The starting design was an 89-residue minibinder set against an archaeal lipoate-protein ligase, or possibly a single domain of that enzyme.

Target sequence: MTRSGSVKVPDGKLVEVTLTGDERIESARVTGDFFLEPPEARAELEAALEGKPLDVDREALVEAIEAVDAQFIGFDADHLAEATMEAIA

Starting binder sequence: GPTTYEVRLRREPAPPELDARYIATVVRRRDGETRELEFELGVRRDPERGEYEIVARFGGRAVTMVIPDDLPLEEALRRYAPDFFEYEQ

The binder's fifth strand lay along the target, with backbone hydrogen bonds from Thr64 to the target's Leu36 and from Val66 to its Gly32. The binder's helix covered the target's Phe35, while its Glu51, Arg61 and Asp83 formed salt bridges with the target's Arg42, Glu37 and Lys13, respectively. All structures and outcomes described here were computed, not measured.

## Mutant 1: position 80

The first mutation changed tyrosine 80 to glutamine in the binder's helix, where the ring had rested against the target's Asp33. The modelled interaction became much weaker. Gln80 hardly reached Asp33, and the salt bridge from the binder's Arg49 to the target's Glu46 disappeared. A slim, flexible amide was probably a poor substitute for the broad ring.

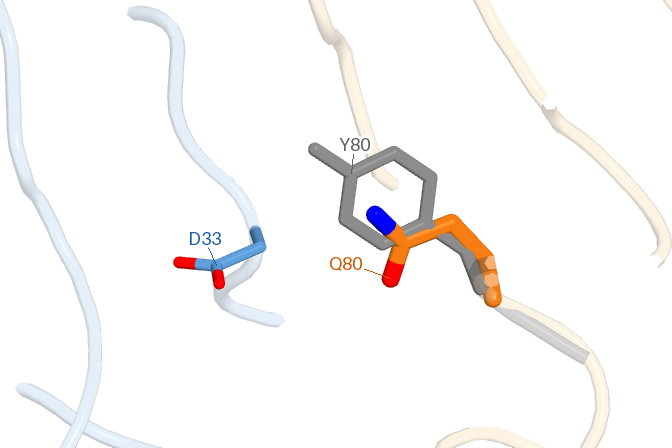
Tyrosine 80 to glutamine beside the target's Asp33, with the old side chain gray, the new one orange and target residues blue. Only one of the repeated predictions is pictured each time, with dashes for its possible hydrogen bonds; the text counts only contacts that most of the models share.

## Mutant 2: position 66

Valine 66, which bonded to the target's Gly32 through its backbone and touched Arg42, was changed to glutamine. This greatly weakened the predicted interaction. Both contacts survived, so they did not explain the loss. Valine's branched side chain favors strands, and glutamine may have supported the pairing less well.

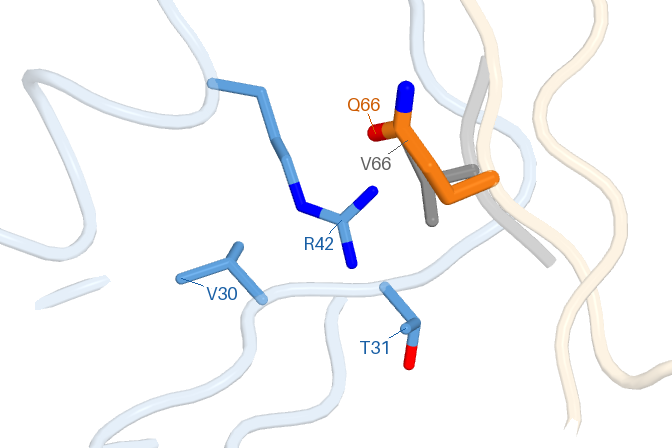
Valine 66 to glutamine, with the target's Val30, Thr31 and Arg42.

## Mutant 3: position 64

Nearby in the same strand, threonine 64 was changed to valine. Besides its backbone bond, the threonine had lain against the target's Leu36 and Pro39. The modelled interaction grew stronger, and this mutant became the best design so far.

Val64 kept all these contacts, and the binder's Glu53 gained a salt bridge to the target's Arg42. Valine has nearly the shape of threonine, with a methyl group in place of the hydroxyl, so it probably filled the same space while better matching two nonpolar neighbors.

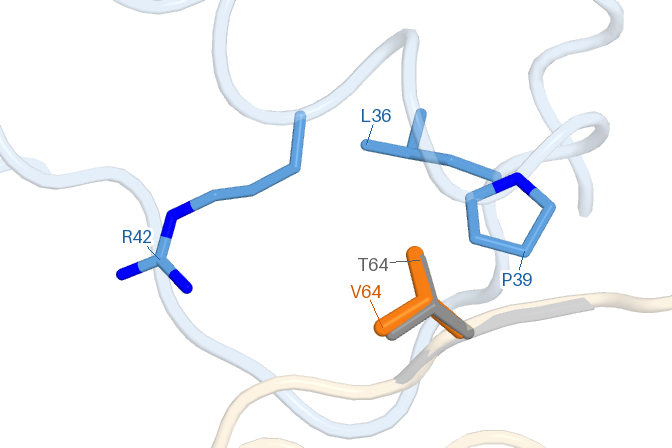
Threonine 64 to valine, with the target's Leu36, Pro39 and Arg42.

## Mutant 4: positions 62, 63 and 87

This mutant combined alanine 62 to glutamate, valine 63 to alanine and tyrosine 87 to arginine. Ala62 had touched the target's Pro39, and Val63 its Phe35 and Glu37. Tyr87, in the helix, had met Phe35 and Ile73 and hydrogen-bonded to Glu37.

Predicted binding was far weaker than in the best design so far. Glu62 and Ala63 retained their partners, but Arg87 made no lasting contact, and the binder's Val64 lost touch with Leu36. Removing the tyrosine was a plausible cause, although the three effects could not be separated.

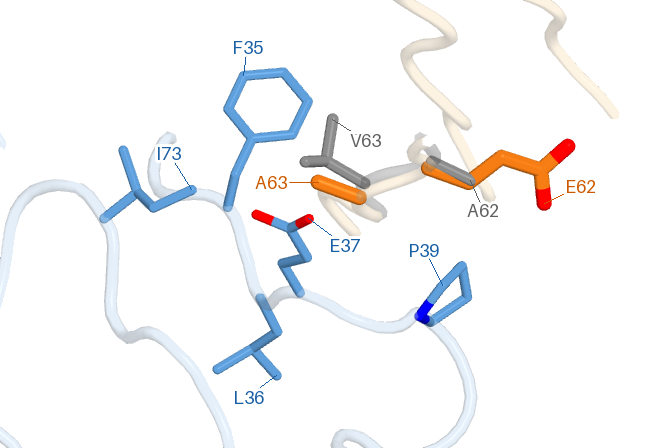
Valine 63 to alanine and alanine 62 to glutamate, with the target's Phe35, Leu36, Glu37, Pro39 and Ile73.

## Mutant 5: position 87

Tyrosine 87 was next changed to histidine, alone, at the spot where it met the target's Phe35, Ile73 and Glu37. The result was a much weaker modelled interaction. His87 had no stable partner, and the binder's Val55, Tyr80 and Asp83 each lost a packing contact. Like arginine, histidine apparently could not replace a large ring that both covered nonpolar surface and delivered a hydroxyl to Glu37.

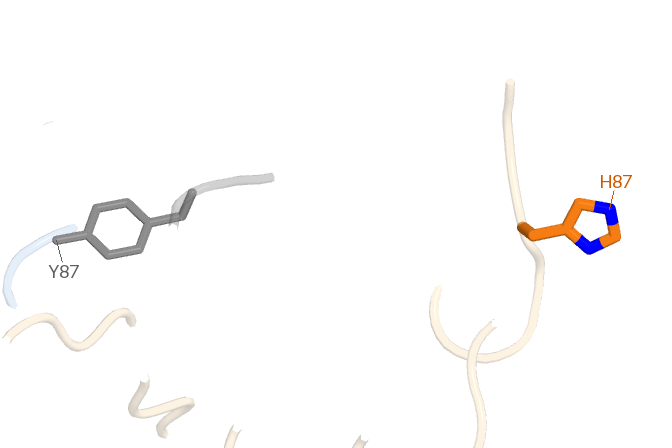
Tyrosine 87 to histidine, with the old binder laid onto the new pose and no target residue near enough to draw.

## Mutant 6: positions 62, 83 and 84

Alanine 62 to glutamate was now combined with aspartate 83 to proline and phenylalanine 84 to tyrosine. Ala62 had adjoined the target's Pro39, both helix residues had touched Phe35, and Asp83 had paired with Lys13 while lying near the like-charged Asp33.

The predicted interaction weakened sharply. The packing contacts remained, but the Lys13 salt bridge was gone. Proline, which cannot donate a backbone hydrogen bond, may also have strained the helix, though no single mutation could be blamed.

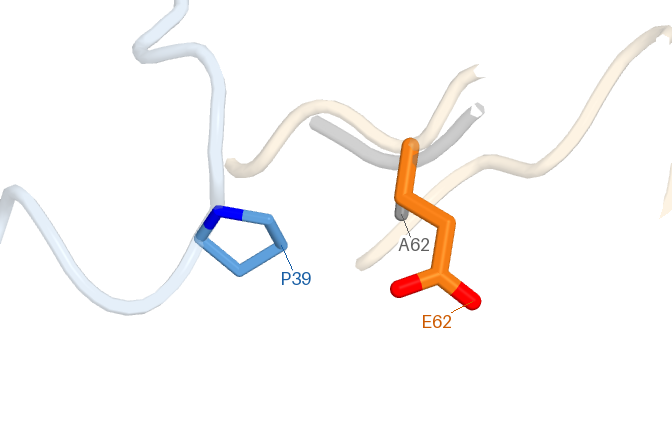
Alanine 62 to glutamate beside the target's Pro39.

## Mutant 7: positions 53, 65 and 84

The mutations here were glutamate 53 to alanine, methionine 65 to glycine and phenylalanine 84 to valine. Glu53 had paired with the target's Arg42, Met65 had touched Asp33 and Phe35, and Phe84 had also met Phe35.

The modelled interaction was far weaker, and the binder could not be placed reliably on the target. With no trustworthy contacts to inspect, one could only suspect that losing a charge and much of the cover over Phe35 at once was too costly.

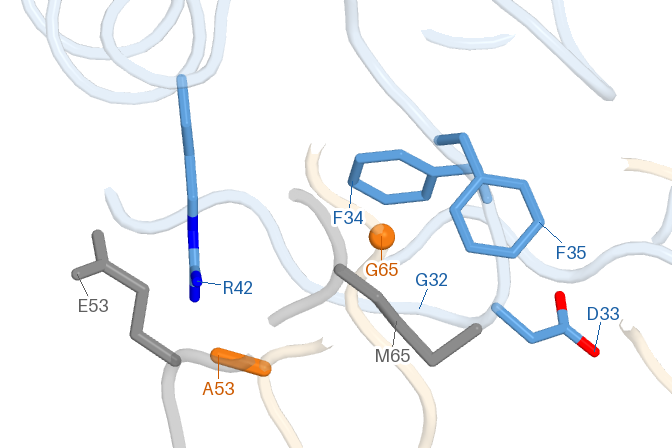
Methionine 65 to glycine and glutamate 53 to alanine, with the target's Gly32, Asp33, Phe34, Phe35 and Arg42.

## Mutant 8: positions 19, 58 and 79

Aspartate 19 was changed to serine, phenylalanine 58 to tyrosine and arginine 79 to glutamate. None had been in regular contact with the target. Predicted binding stayed about the same, and the mutations were not kept. The new residues also stayed clear of the target, which probably explained the tolerance, and the binder's Arg44 approached the target's Arg42 without evident cost.

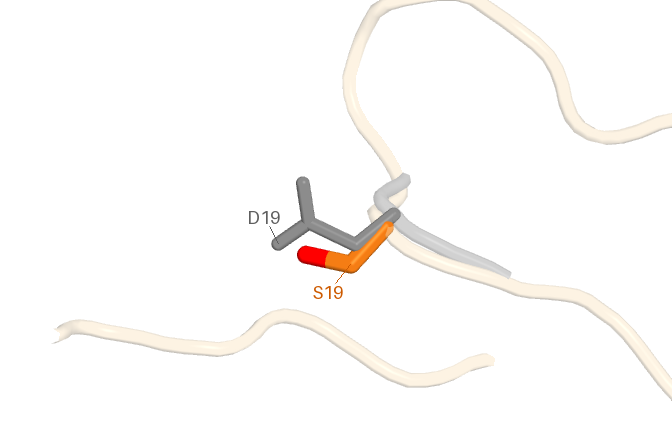
Aspartate 19 to serine, with no target residue near enough to draw.

## Mutant 9: position 84

Phenylalanine 84, lying against the target's Phe35, was changed to methionine. The modelled interaction was essentially unchanged, so the best design so far stood. Met84 touched the same ring, suggesting that a sizeable nonpolar side chain was sufficient here, even without being aromatic.

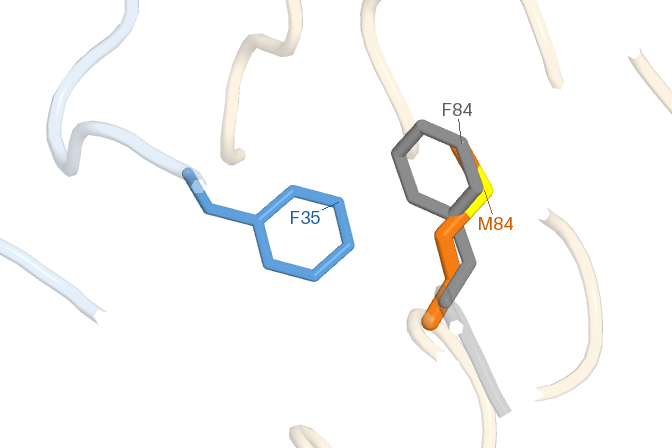
Phenylalanine 84 to methionine beside the target's Phe35.

## Mutant 10: position 67

Isoleucine 67, a fifth-strand residue that only grazed the target's Gly32, was changed to glutamate. A large drop in predicted strength followed. Glu67 actually made more contact, touching Gly32 and Asp33 and hydrogen-bonding to the Asp33 backbone. However, it put a negative charge beside that aspartate, and the binder's Tyr80 lost its contact there. Repulsion and disturbed packing probably outweighed the new bond.

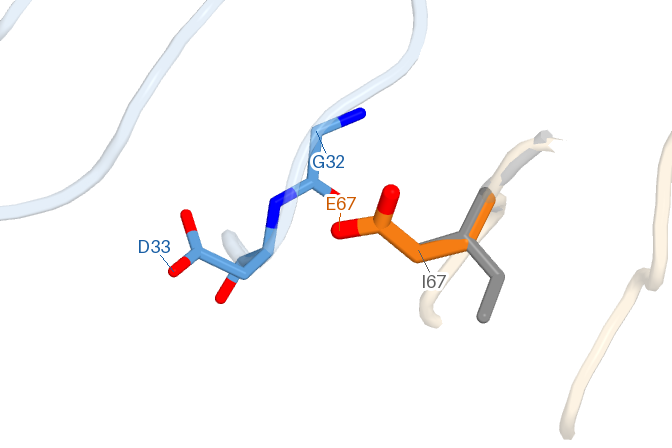
Isoleucine 67 to glutamate, with the target's Gly32 and Asp33.

## Mutant 11: position 17

Glutamate 17, in a binder loop with no persistent target contact, was changed to aspartate. This made no appreciable difference to the modelled interaction and was not carried forward. Asp17 kept the charge and likewise stayed off the target.

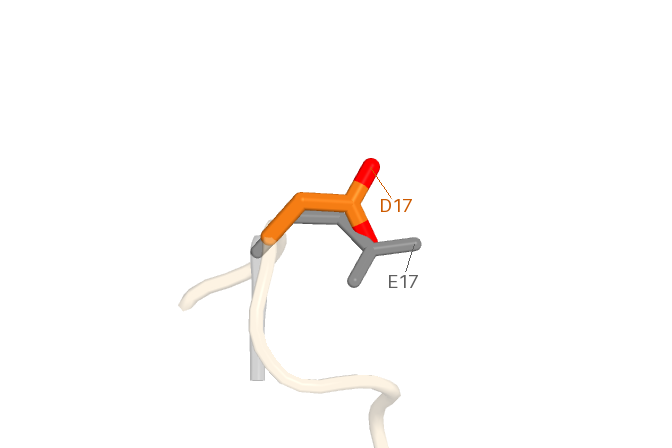
Glutamate 17 to aspartate, with no target residue near enough to draw.

## Mutant 12: position 64

Valine 64, seated against the target's Leu36 and Pro39, was changed to serine. The predicted interaction got weaker. Ser64 preserved the backbone bond and the Pro39 contact but no longer nestled against Leu36. The binder's Glu53 also lost its salt bridge, and Val63 its contact with Glu37. Serine was probably too small and polar for this site.

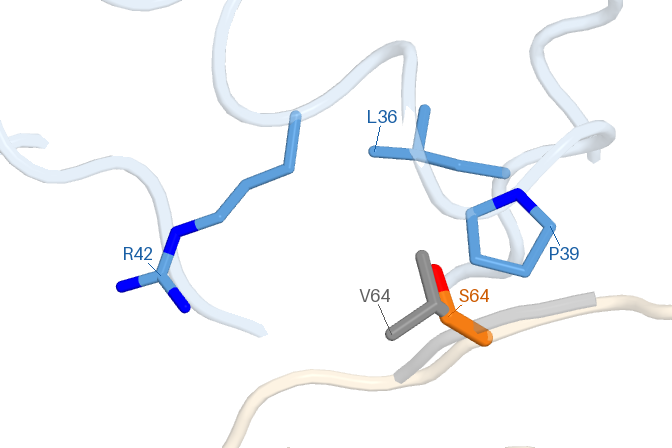
Valine 64 to serine, with the target's Leu36, Pro39 and Arg42.

## Mutant 13: positions 49, 84 and 88

This mutant carried arginine 49 to alanine, phenylalanine 84 to methionine and glutamate 88 to phenylalanine. Arg49, in a loop, had touched the target's Arg29 and made a backbone hydrogen bond to it, paired with Glu46, and sat near the like-charged Arg42. Phe84 had met Phe35, while Glu88 had no regular partner.

The modelled interaction strengthened, making this the best design so far, with all three mutations added to Val64. Ala49 kept only the packing against Arg29, Met84 still touched Phe35, and Phe88 made no lasting contact. The binder's Asp46 gained a salt bridge to Arg29, and Tyr87 now also leaned on Glu37. Since Met84 alone had been neutral, removing a positive charge near two target arginines was an attractive explanation, but it was not tested separately.

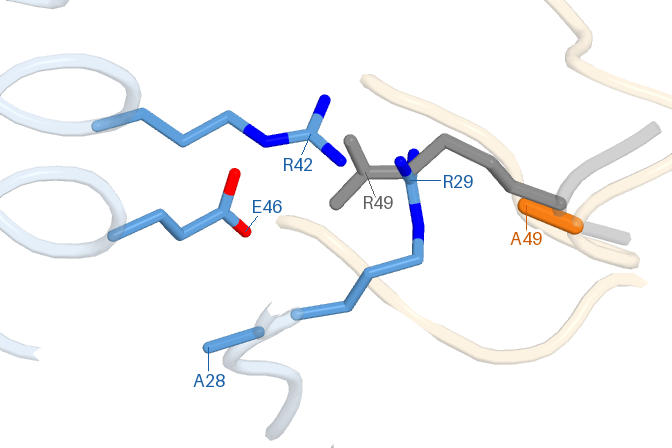
Arginine 49 to alanine, with the target's Ala28, Arg29, Arg42 and Glu46.

## Mutant 14: positions 64, 66 and 80

Valine 64 to alanine and valine 66 to alanine were combined with tyrosine 80 to proline. The valines had anchored the strand pairing, touching the target's Leu36, Pro39 and Arg42, and Tyr80 had rested on Asp33.

Against the new best design, predicted binding was much weaker. Both backbone bonds held and Pro80 touched Asp33 and Phe35, but Ala64 lost its packing against Leu36. The binder's Arg79 gained a salt bridge to Asp33, while its Asp46 lost the one to Arg29. Smaller strand side chains and a proline in the helix could each have contributed.

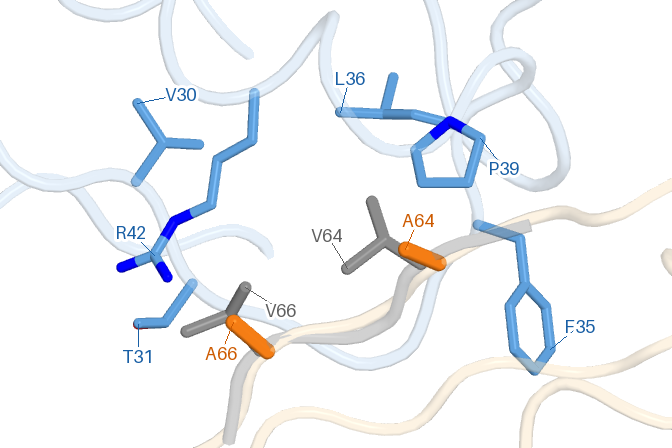
Valine 64 to alanine and valine 66 to alanine, with the target's Val30, Thr31, Phe35, Leu36, Pro39 and Arg42.

## Mutant 15: position 64

Valine 64 was changed to glutamine at its site beside the target's Leu36 and Pro39. The modelled interaction weakened greatly. Gln64 kept the backbone bond and the Pro39 contact, but reached toward Arg42 and gave up packing against Leu36. The binder's Ala49 and Glu51 also lost packing contacts. Together with threonine and serine, this suggested a site suited to a compact, branched, nonpolar side chain.

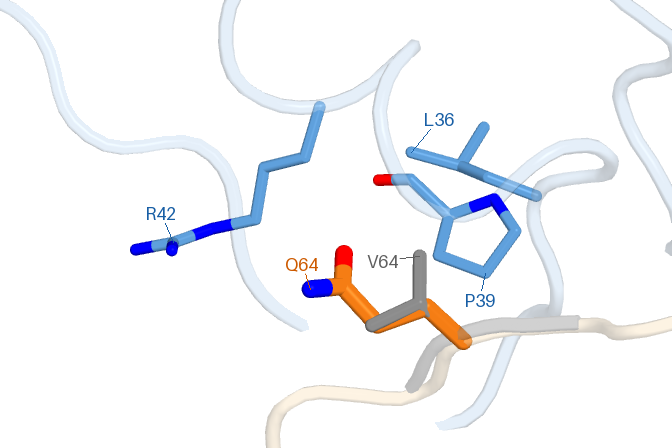
Valine 64 to glutamine, with the target's Leu36, Pro39 and Arg42.

## Mutant 16: position 53

Glutamate 53, a fourth-strand partner of the target's Arg42, was changed to aspartate. Predicted strength held about level, and the glutamate was retained. Asp53 formed the same salt bridge, presumably because the flexible arginine could accommodate a shorter acid.

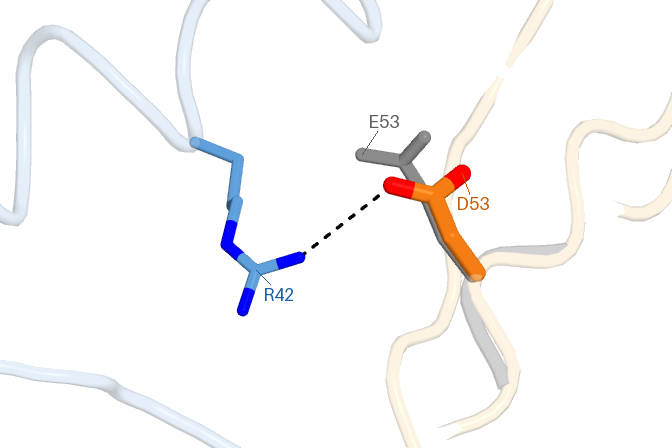
Glutamate 53 to aspartate beside the target's Arg42.

## Mutant 17: positions 53, 63 and 64

Glutamate 53 was changed to glutamine, valine 63 to tryptophan and valine 64 to tyrosine. Glu53 had paired with the target's Arg42, Val63 had touched Phe35 and Glu37, and Val64 had met Leu36 and Pro39.

The modelled interaction became far weaker, and no dependable binding arrangement emerged. Two bulky rings may have crowded the paired strands apart while the Arg42 partner lost its charge, but their shares remained unknown.

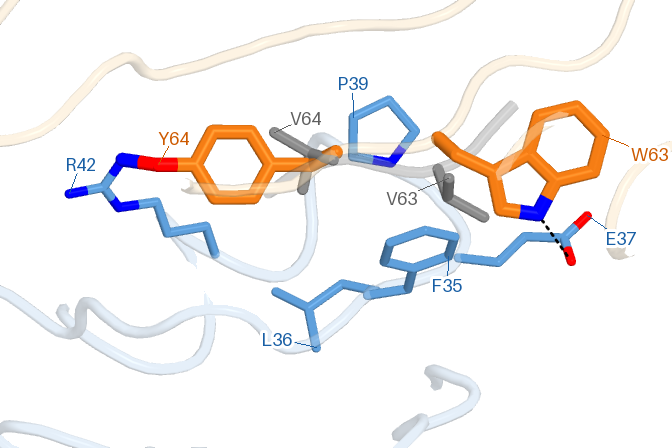
Valine 64 to tyrosine and valine 63 to tryptophan, with the target's Phe35, Leu36, Glu37, Pro39 and Arg42.

## Mutant 18: position 46

Aspartate 46, which paired with the target's Arg29 from the binder's third strand, was changed to glutamate. The predicted interaction remained much as before, and the mutation was not adopted. The longer acid reached both Arg29 and Arg42. The extra salt bridge may have added little because the binder's Glu51 and Glu53 already engaged Arg42.

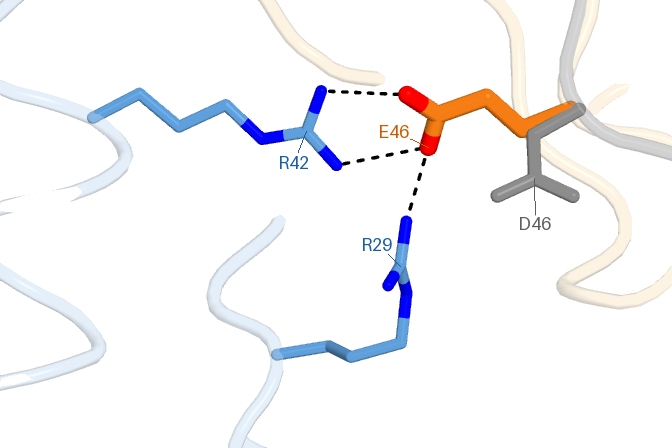
Aspartate 46 to glutamate, with the target's Arg29 and Arg42.

## What the target favors

The best design overall was mutant 13, carrying arginine 49 to alanine, threonine 64 to valine, phenylalanine 84 to methionine and glutamate 88 to phenylalanine. Its modelled interaction was much stronger than that of the starting design, and its interface was predicted with confidence.

Final binder sequence: GPTTYEVRLRREPAPPELDARYIATVVRRRDGETRELEFELGVRRDPEAGEYEIVARFGGRAVVMVIPDDLPLEEALRRYAPDMFEYFQ

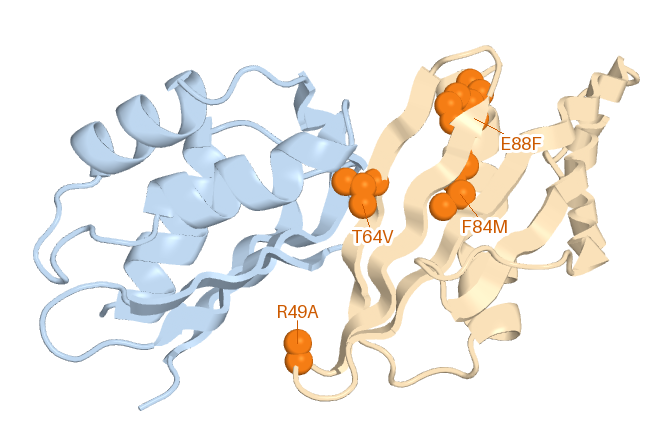
The final complex, with the target pale blue, the binder pale orange and the side chains that differ from the start as orange spheres.

The predictions favored a binder strand paired with the target's Gly32 and Leu36, with valine at binder positions 64 and 66. Position 64 gave the clearest lesson: a compact nonpolar branch against Leu36 and Pro39 outperformed threonine, serine and glutamine. The target's Phe35 was covered by the binder's Val63, Met65, Tyr87 and either phenylalanine or methionine at 84. Tyrosine was preferred at both 80 and 87 over the replacements tried.

Around this core, the models favored complementary charges. Acids at binder positions 46, 51 and 53 faced the target's Arg29 and Arg42, with either acid serving at 46 and 53, while Arg61 and Asp83 paired with the target's Glu37 and Lys13. The predictions argued against an acid at 67 beside the target's Asp33 and against glutamine at 64 or 66. More tentatively, since these were tested only in combination, they discouraged arginine at 49, prolines in the contacting helix, and either stripping down or greatly enlarging the side chains of the pairing strand.